Designing a minibinder against a Hortaea werneckii SCP2 domain protein

The binder covered a largely hydrophobic surface of helices, loops and a strand edge on the SCP2 domain-containing protein from Hortaea werneckii. All structures and changes in binding described here were computed, and none was checked by experiment.

Target sequence: MSLKEDAWPSSAGFDLIADALKDDAQKQDAIKKGGNIFAFTLKNDQGKEESWHIDLKETGTVGKGLAPQGKKPGVTLVLSDVEFAKLISGKANAQNMFMQGKLKIKGNMMAATKLGPILEKAQSKAKL

Starting binder, 82 residues: QNISFPDFLSLFAEPDEYIKKYFDPNDKEIFKKFEKGFLKSVDLSESQKKEARKIFNLFLSGKMSFDEFLKEFKKFMKKLNQ

Co-folded model of the target and the binder:
Amino acid sequence: MSLKEDAWPSSAGFDLIADALKDDAQKQDAIKKGGNIFAFTLKNDQGKEESWHIDLKETGTVGKGLAPQGKKPGVTLVLSDVEFAKLISGKANAQNMFMQGKLKIKGNMMAATKLGPILEKAQSKAKL
Amino acid sequence: QNISFPDFLSLFAEPDEYIKKYFDPNDKEIFKKFEKGFLKSVDLSESQKKEARKIFNLFLSGKMSFDEFLKEFKKFMKKLNQ
Repeated sequence: MSLKEDAWPSSAGFDLIADALKDDAQKQDAIKKGGNIFAFTLKNDQGKEESWHIDLKETGTVGKGLAPQGKKPGVTLVLSDVEFAKLISGKANAQNMFMQGKLKIKGNMMAATKLGPILEKAQSKAKL
Repeated sequence: QNISFPDFLSLFAEPDEYIKKYFDPNDKEIFKKFEKGFLKSVDLSESQKKEARKIFNLFLSGKMSFDEFLKEFKKFMKKLNQ
């Protein structure tokens, strides 16, 4: 079942990450490198918010909501759908997004440092 | 200057090295913008916001050297991750 929601076009990126994680070697590498549950709360052009998570602490899975049932995210990124599209495509100037308040980080800031390799998997899949 | 997302995230792991690399200590305006963005974008308690403002204020007013600022900001960031 697709994780994309049409009202959040950038959410297609979660399907790309989920697809990359179907390969067991990539899944185990991502768990090793991630070590946490990463949540993304995206605001669309109508002002609605929805959340997706990447569990790289235990399961190597992608889903809707802030975390798998019964779990909590270690870190949550809050940004618009448009800004998330820039992150997924590798075209974001993240310092500018941060300084302008377009990217908010809740929870464990150190955990957020592990997101680079995860997003690179989405960027790699998008080129196909 | 296009700072990639992984490079930017190193701010949270090694804030002193990040700031040395990307910030000119003589450009006080960029530090004012950084303070404003940091306080807006990081989920801080009011006590933590007050501590951050104090560190930036001492640096921006010239009462704290750049090297002292890096040390104090790194200590502050380490406490956030505990």

Below, residues numbered above 82 are the target's, and the others are the binder's unless marked. The binder's first helix laid F5, F8, L9, L11 and F12 across a patch including A94, F98, M109 and L119. Y18 in helix 2 hydrogen-bonded to Q95, while helix 3 and the following loop ran past M99 to the strand at I105. This design served as the current lead until a variant bettered it.

Variant 1. The F5->I, L11->A and I30->T variant was predicted to fall far short of the current lead in binding. I5 still met L87, A94 and L119, but A11 lost its hold on F98, and T30 in helix 3 only grazed M99. All three substitutions removed hydrophobic bulk, which probably loosened the fit.

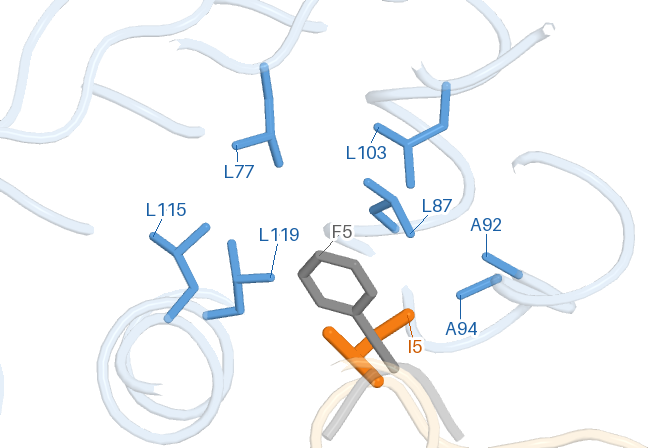
F5->I, with the old side chain in gray, the new one in orange, and target residues including L87, A94 and L119 in blue. Each close-up shows one of several predicted models, with close polar atoms joined by dashes; the text follows the consensus of the predictions, so the two can differ.

Variant 2. The L9->S and G37->Y variant was compared with the current lead, and its predicted binding was judged far worse. L9 had rested on A112 and T113, while G37 in helix 3 lay near F98 and M99. No reliable bound arrangement emerged, so lost packing at position 9 and crowding at 37 remained conjectures.

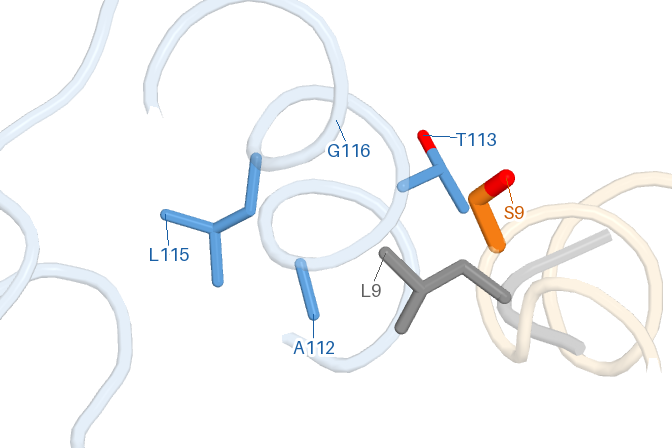
L9->S, overlaid on the earlier design's pose, with target A112, T113 and L115.

Variant 3. The computed annotation for N2->L, I3->L and S41->I was strongly affinity-reducing. In the opening loop, L2 gained packing against N93 and L3 kept Q95. At the end of helix 3, S41 had hydrogen-bonded to the backbones of F98, L103 and I105. I41 touched F98, G101 and K104 but made none of those bonds, suggesting that a branched side chain held the two backbones apart.

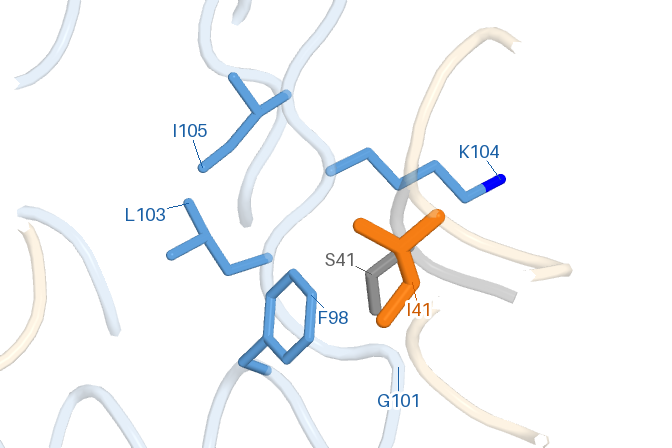
S41->I beside target F98, G101, L103, K104 and I105.

Variant 4. Had the binder taken on L9->S, F12->I and D43->Q, the expected result would have been a large loss of binding. S9 kept T113 but lost A112, and I12 left F98 and I105 for M110 and T113, retaining M109. The loop residue Q43 preserved the aspartate's contacts with I105 and K106, so thinner packing along helix 1 seemed the likelier cause.

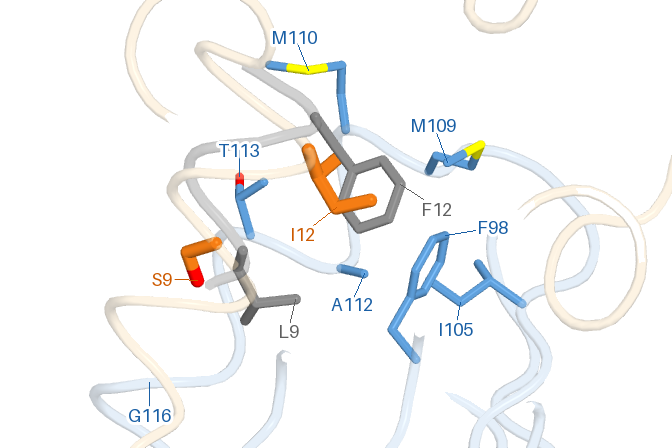
F12->I and L9->S with target F98, I105, M109, A112 and T113.

Variant 5. The S10->Q and M77->I variant roughly matched the current lead in predicted binding. Neither binder position, in helices 1 and 5 respectively, touched the target consistently before or after. A backbone hydrogen bond appeared between I3 and A94 without evident benefit, and the substitutions were not kept.

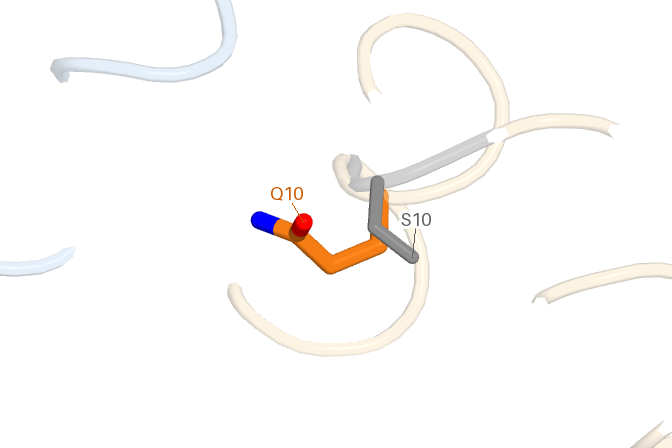
S10->Q, with no target residue near enough to draw.

Variant 6. Set against the current lead, the A13->M, K33->M and D43->W variant was judged far worse in modelled binding. A13 had contacted M110, K33 had skimmed M99, and D43 had paired its backbone with I105 while lying against K106. Removing a negative charge beside that lysine may have hurt, but the variant could not be placed dependably enough to tell.

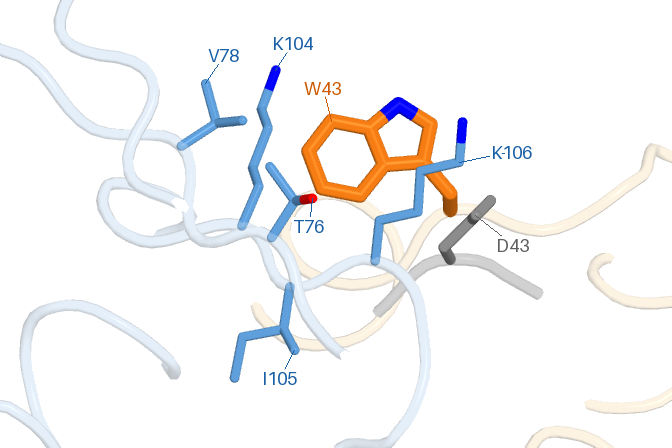
D43->W near target K104, I105 and K106.

Variant 7. The prediction marked F12->A and A13->K as strongly affinity-reducing. The F12 ring had spanned F98, I105 and M109, whereas alanine reached only M109, probably leaving a hydrophobic gap. K13 still lay against M110, and N81 in helix 5 lost its hydrogen bond to the M109 backbone.

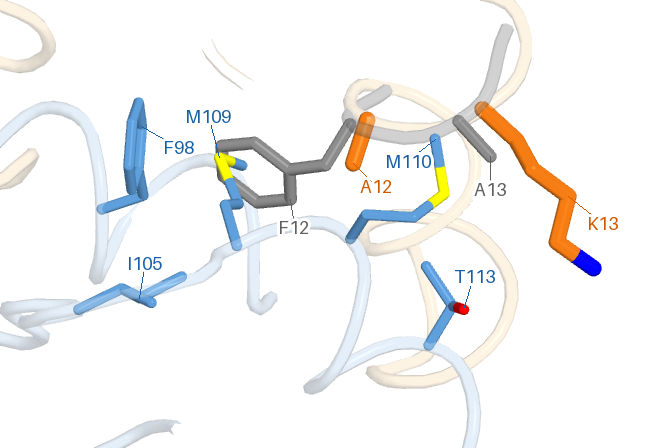
F12->A and A13->K with target F98, I105, M109 and M110.

Variant 8. With F5->Y, F8->T and F12->V, the binder was expected to suffer a large loss of binding. F5 and F8 had together covered L87, A94, Q95, F98 and L119. Now the binder shifted, leaving Y5 just brushing N93 and T8 just brushing T113, and the bond from Y18 to Q95 broke. V12 still found hydrophobic partners, but the two new hydroxyl groups may have suited this oily patch poorly.

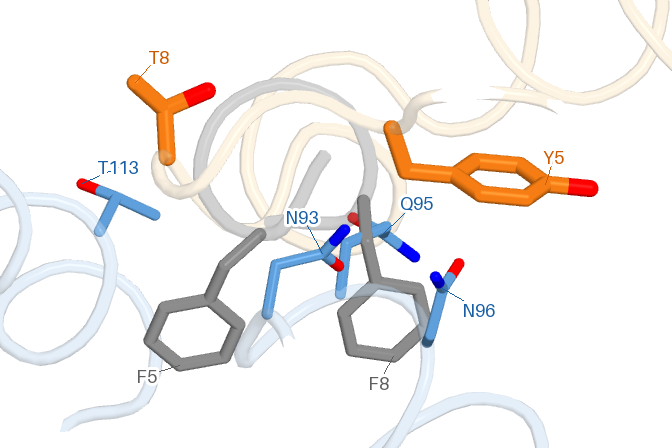
F5->Y and F8->T, with the old binder overlaid on the new pose, near target N93, Q95 and T113.

Variant 9. The L11->M and K40->R variant paralleled the current lead in computed binding. Methionine, hydrophobic and similar in size to leucine, maintained the F98 contact. In helix 3, R40 traded the lysine's contact with G101 for one with Q100 and hydrogen-bonded to the M99 and Q100 backbones. Such bonds compete with water, which may explain the lack of gain. Neither substitution was kept.

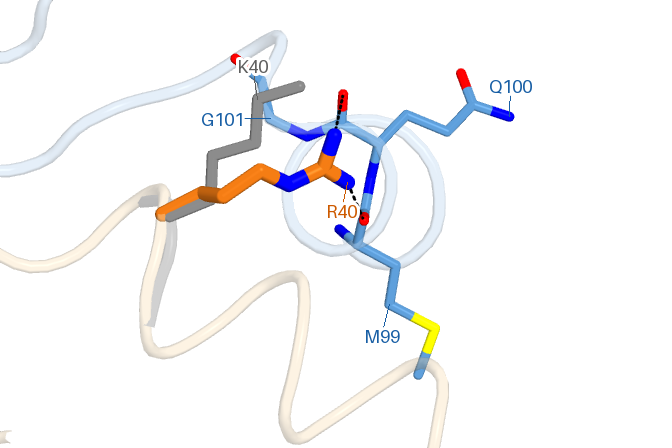
K40->R beside target M99, Q100 and G101.

Variant 10. The I3->L and Y18->K variant was weighed against the current lead, and its predicted binding was far worse. Both original residues had leaned on Q95, with Y18 also supplying a hydrogen bond. A flexible lysine may have been a poor stand-in for that ring and hydroxyl, although there was no trustworthy complex to inspect.

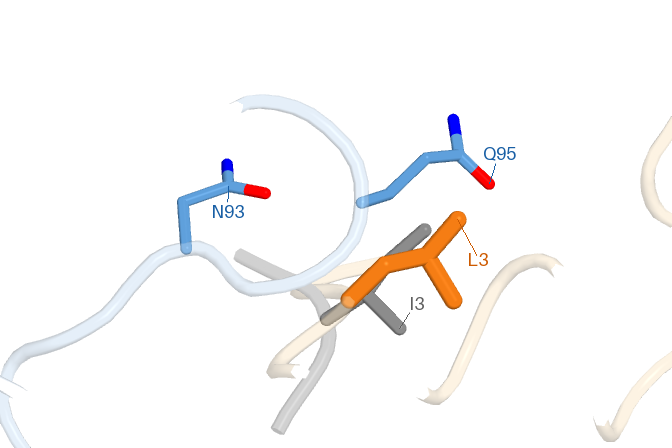
I3->L, overlaid on the earlier design's pose, with target N93 and Q95.

Variant 11. The computed annotation for L9->F, S41->W and N81->Y was strongly affinity-reducing. F9 added a contact with I105, but W41 kept only the hydrogen bond to F98, and Y81 lost those to the M109 and M110 backbones. D43 also came off the target strand, and F12 off F98. The larger rings seemed to prop the interface open.

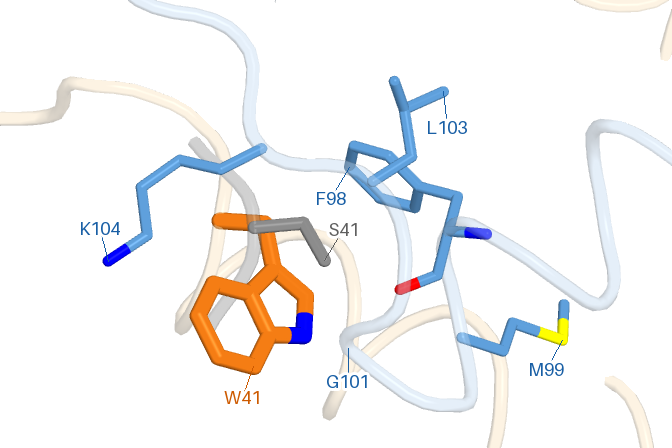
S41->W among target F98, G101, L103 and K104.

Variant 12. With F34->L and S41->G, the expected result was an improvement in binding. Position 34 in helix 3 stayed at the fringe of F98 and M99. G41 gave up the serine's side-chain hydrogen bonds but kept its backbone bond to I105. F23 and K33 settled onto M99, while D43 and N81 each lost a hydrogen bond. Glycine may have let helix 3 sit more snugly, though neither substitution was tested alone. This variant became the current lead.

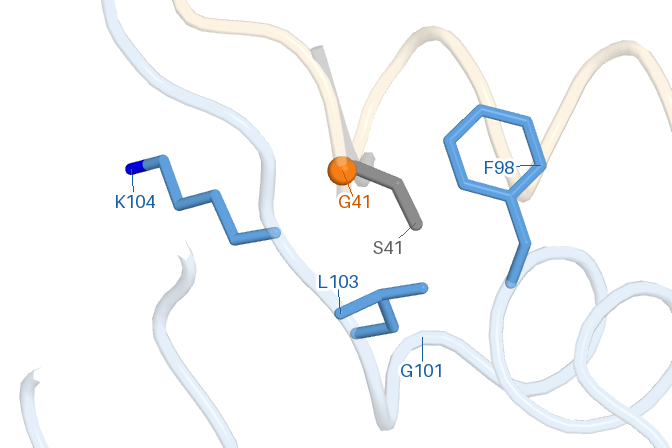
S41->G beside target F98, G101, L103 and K104.

Variant 13. The Q1->S and Y22->H variant was predicted to bind about as well as the current lead. S1 made a backbone hydrogen bond to N93, which Q1 had only brushed, and position 22 in helix 2 remained marginal to Q95. Both sites appeared peripheral, and the substitutions were dropped.

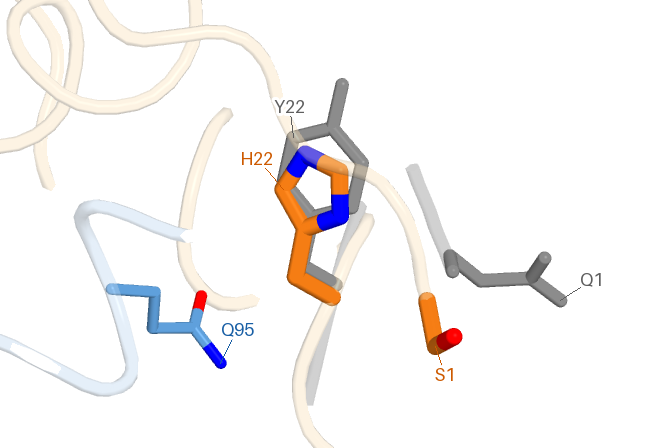
Q1->S and Y22->H with target Q95.

Variant 14. The G37->I and K40->L variant was compared with the current lead, and its modelled binding was judged far worse. I37 pressed against F98 and M99, which glycine had scarcely reached, but neighboring F38 lost F98. L40 only grazed K104, much as the lysine had. Added bulk at 37 may have displaced existing packing, though the lost charge at 40 could also have mattered.

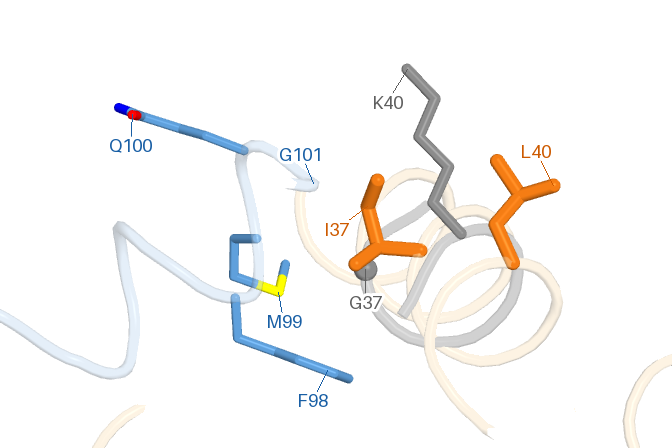
G37->I and K40->L with target F98, M99, Q100 and G101.

Variant 15. The prediction marked F12->L and G37->A as affinity-reducing. L12 held I105 and M109 but no longer reached F98. A37 gained packing against F98 and M99, while K33 lost M99. New contacts elsewhere, including F5 with L115, apparently could not offset the missing aromatic ring, the added methyl group, or both.

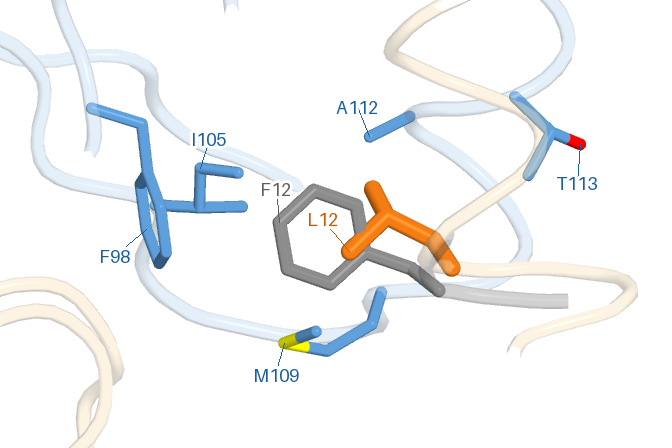
F12->L among target F98, I105 and M109.

Variant 16. Giving the binder P6->A, A13->E and K36->F was expected to improve binding. A6 eased away from G116, and E13 kept the alanine's contact with M110. In helix 3, F36 lay against Q100, whereas the lysine had merely skimmed M99. A flat ring against glutamine was a plausible gain, but the three effects could not be separated. All were carried forward in the current lead.

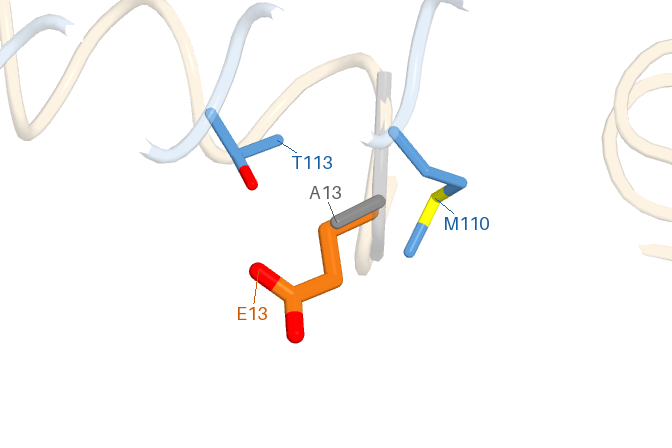
A13->E beside target M110 and T113.

Variant 17. The F8->N and Y18->D variant greatly underperformed the current lead in predicted binding. F8 had nestled among A94, Q95, F98 and L103, and Y18 had bonded to Q95. No credible complex was obtained, but short polar side chains were unlikely to cover the same surface as these rings.

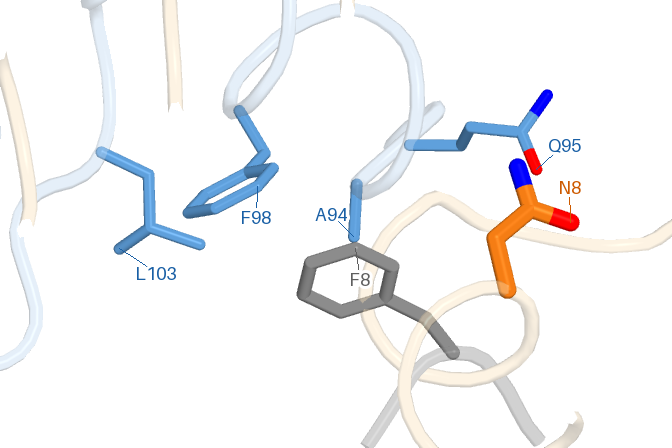
F8->N, overlaid on the earlier design's pose, with target A94, Q95, F98 and L103.

Variant 18. Set against the current lead, the K33->M, K40->T and A52->V variant was judged far worse in computed binding. M33 retained M99, T40 stayed at the margin near K104, and position 52 in helix 4 remained off the interface. Apart from L11 losing F98, the contacts did little to explain the drop.

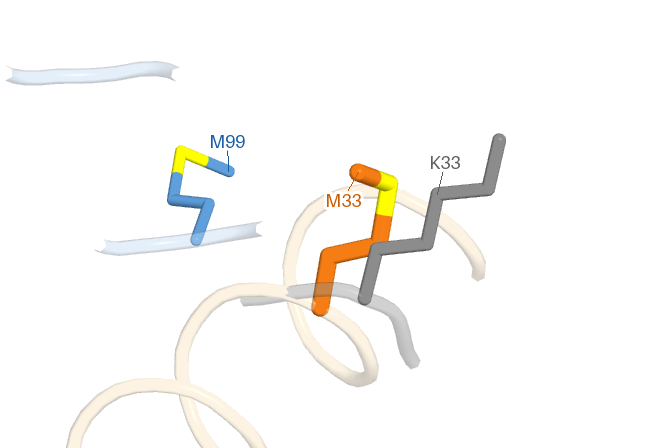
K33->M beside target M99.

Variant 19. The computed annotation for I3->N, L9->Q and G41->F was strongly affinity-reducing. I3 had covered Q95, L9 had rested on A112, T113 and L115, and G41 had paired with the I105 backbone. The variant's placement was too uncertain to interpret, though polar groups on helix 1 and its leading loop, or a ring at the strand edge, could each have been disruptive.

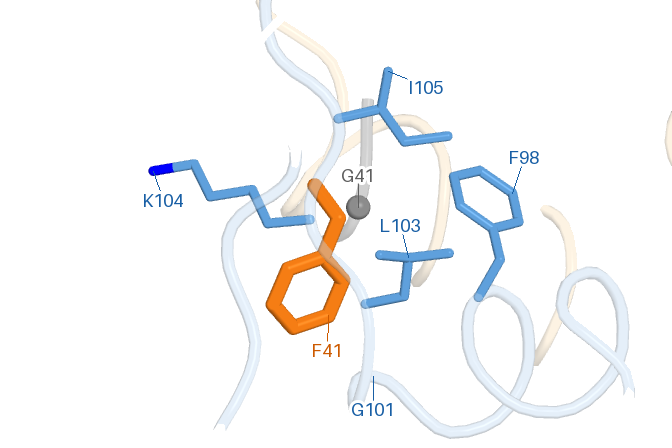
G41->F, overlaid on the earlier design's pose, with target F98, L103, K104 and I105.

The best design overall was variant 16, carrying P6->A, A13->E, F34->L, K36->F and S41->G. It was predicted to bind better than the starting design, and its interface was modelled with confidence.

Final sequence: QNISFADFLSLFEEPDEYIKKYFDPNDKEIFKKLEFGFLKGVDLSESQKKEARKIFNLFLSGKMSFDEFLKEFKKFMKKLNQ

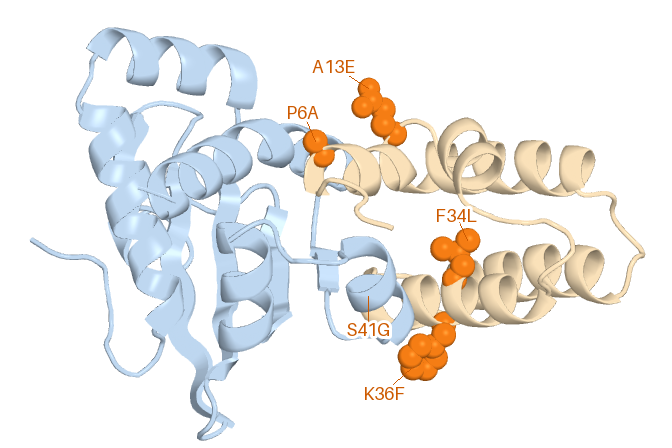
The final complex, with the target in pale blue, the binder in pale orange, and side chains that differ from the start as orange spheres.

Because substitutions always came in groups, the preferences of this target could only be inferred. The predictions favored a large hydrophobic face on helix 1: F5 against target L77, L87, A94 and L119, F8 against A94, F98 and L103, L9 against A112, T113 and L115, and F12 bridging F98, I105 and M109. Leucine or methionine served at position 11, and I3 and the hydrogen-bonding Y18 held Q95.

Along helix 3, the predictions favored glycine at 37, next to F98 and M99, and a very small residue at 41, where the backbone paired with I105. They were also compatible with an aromatic ring at 36, glutamate at 13, and lysine or arginine at 40. They disfavored variants that shrank the helix 1 anchors or made them polar, put a charge in place of Y18, or added bulk at 37 or 41, even when that bulk made new contacts.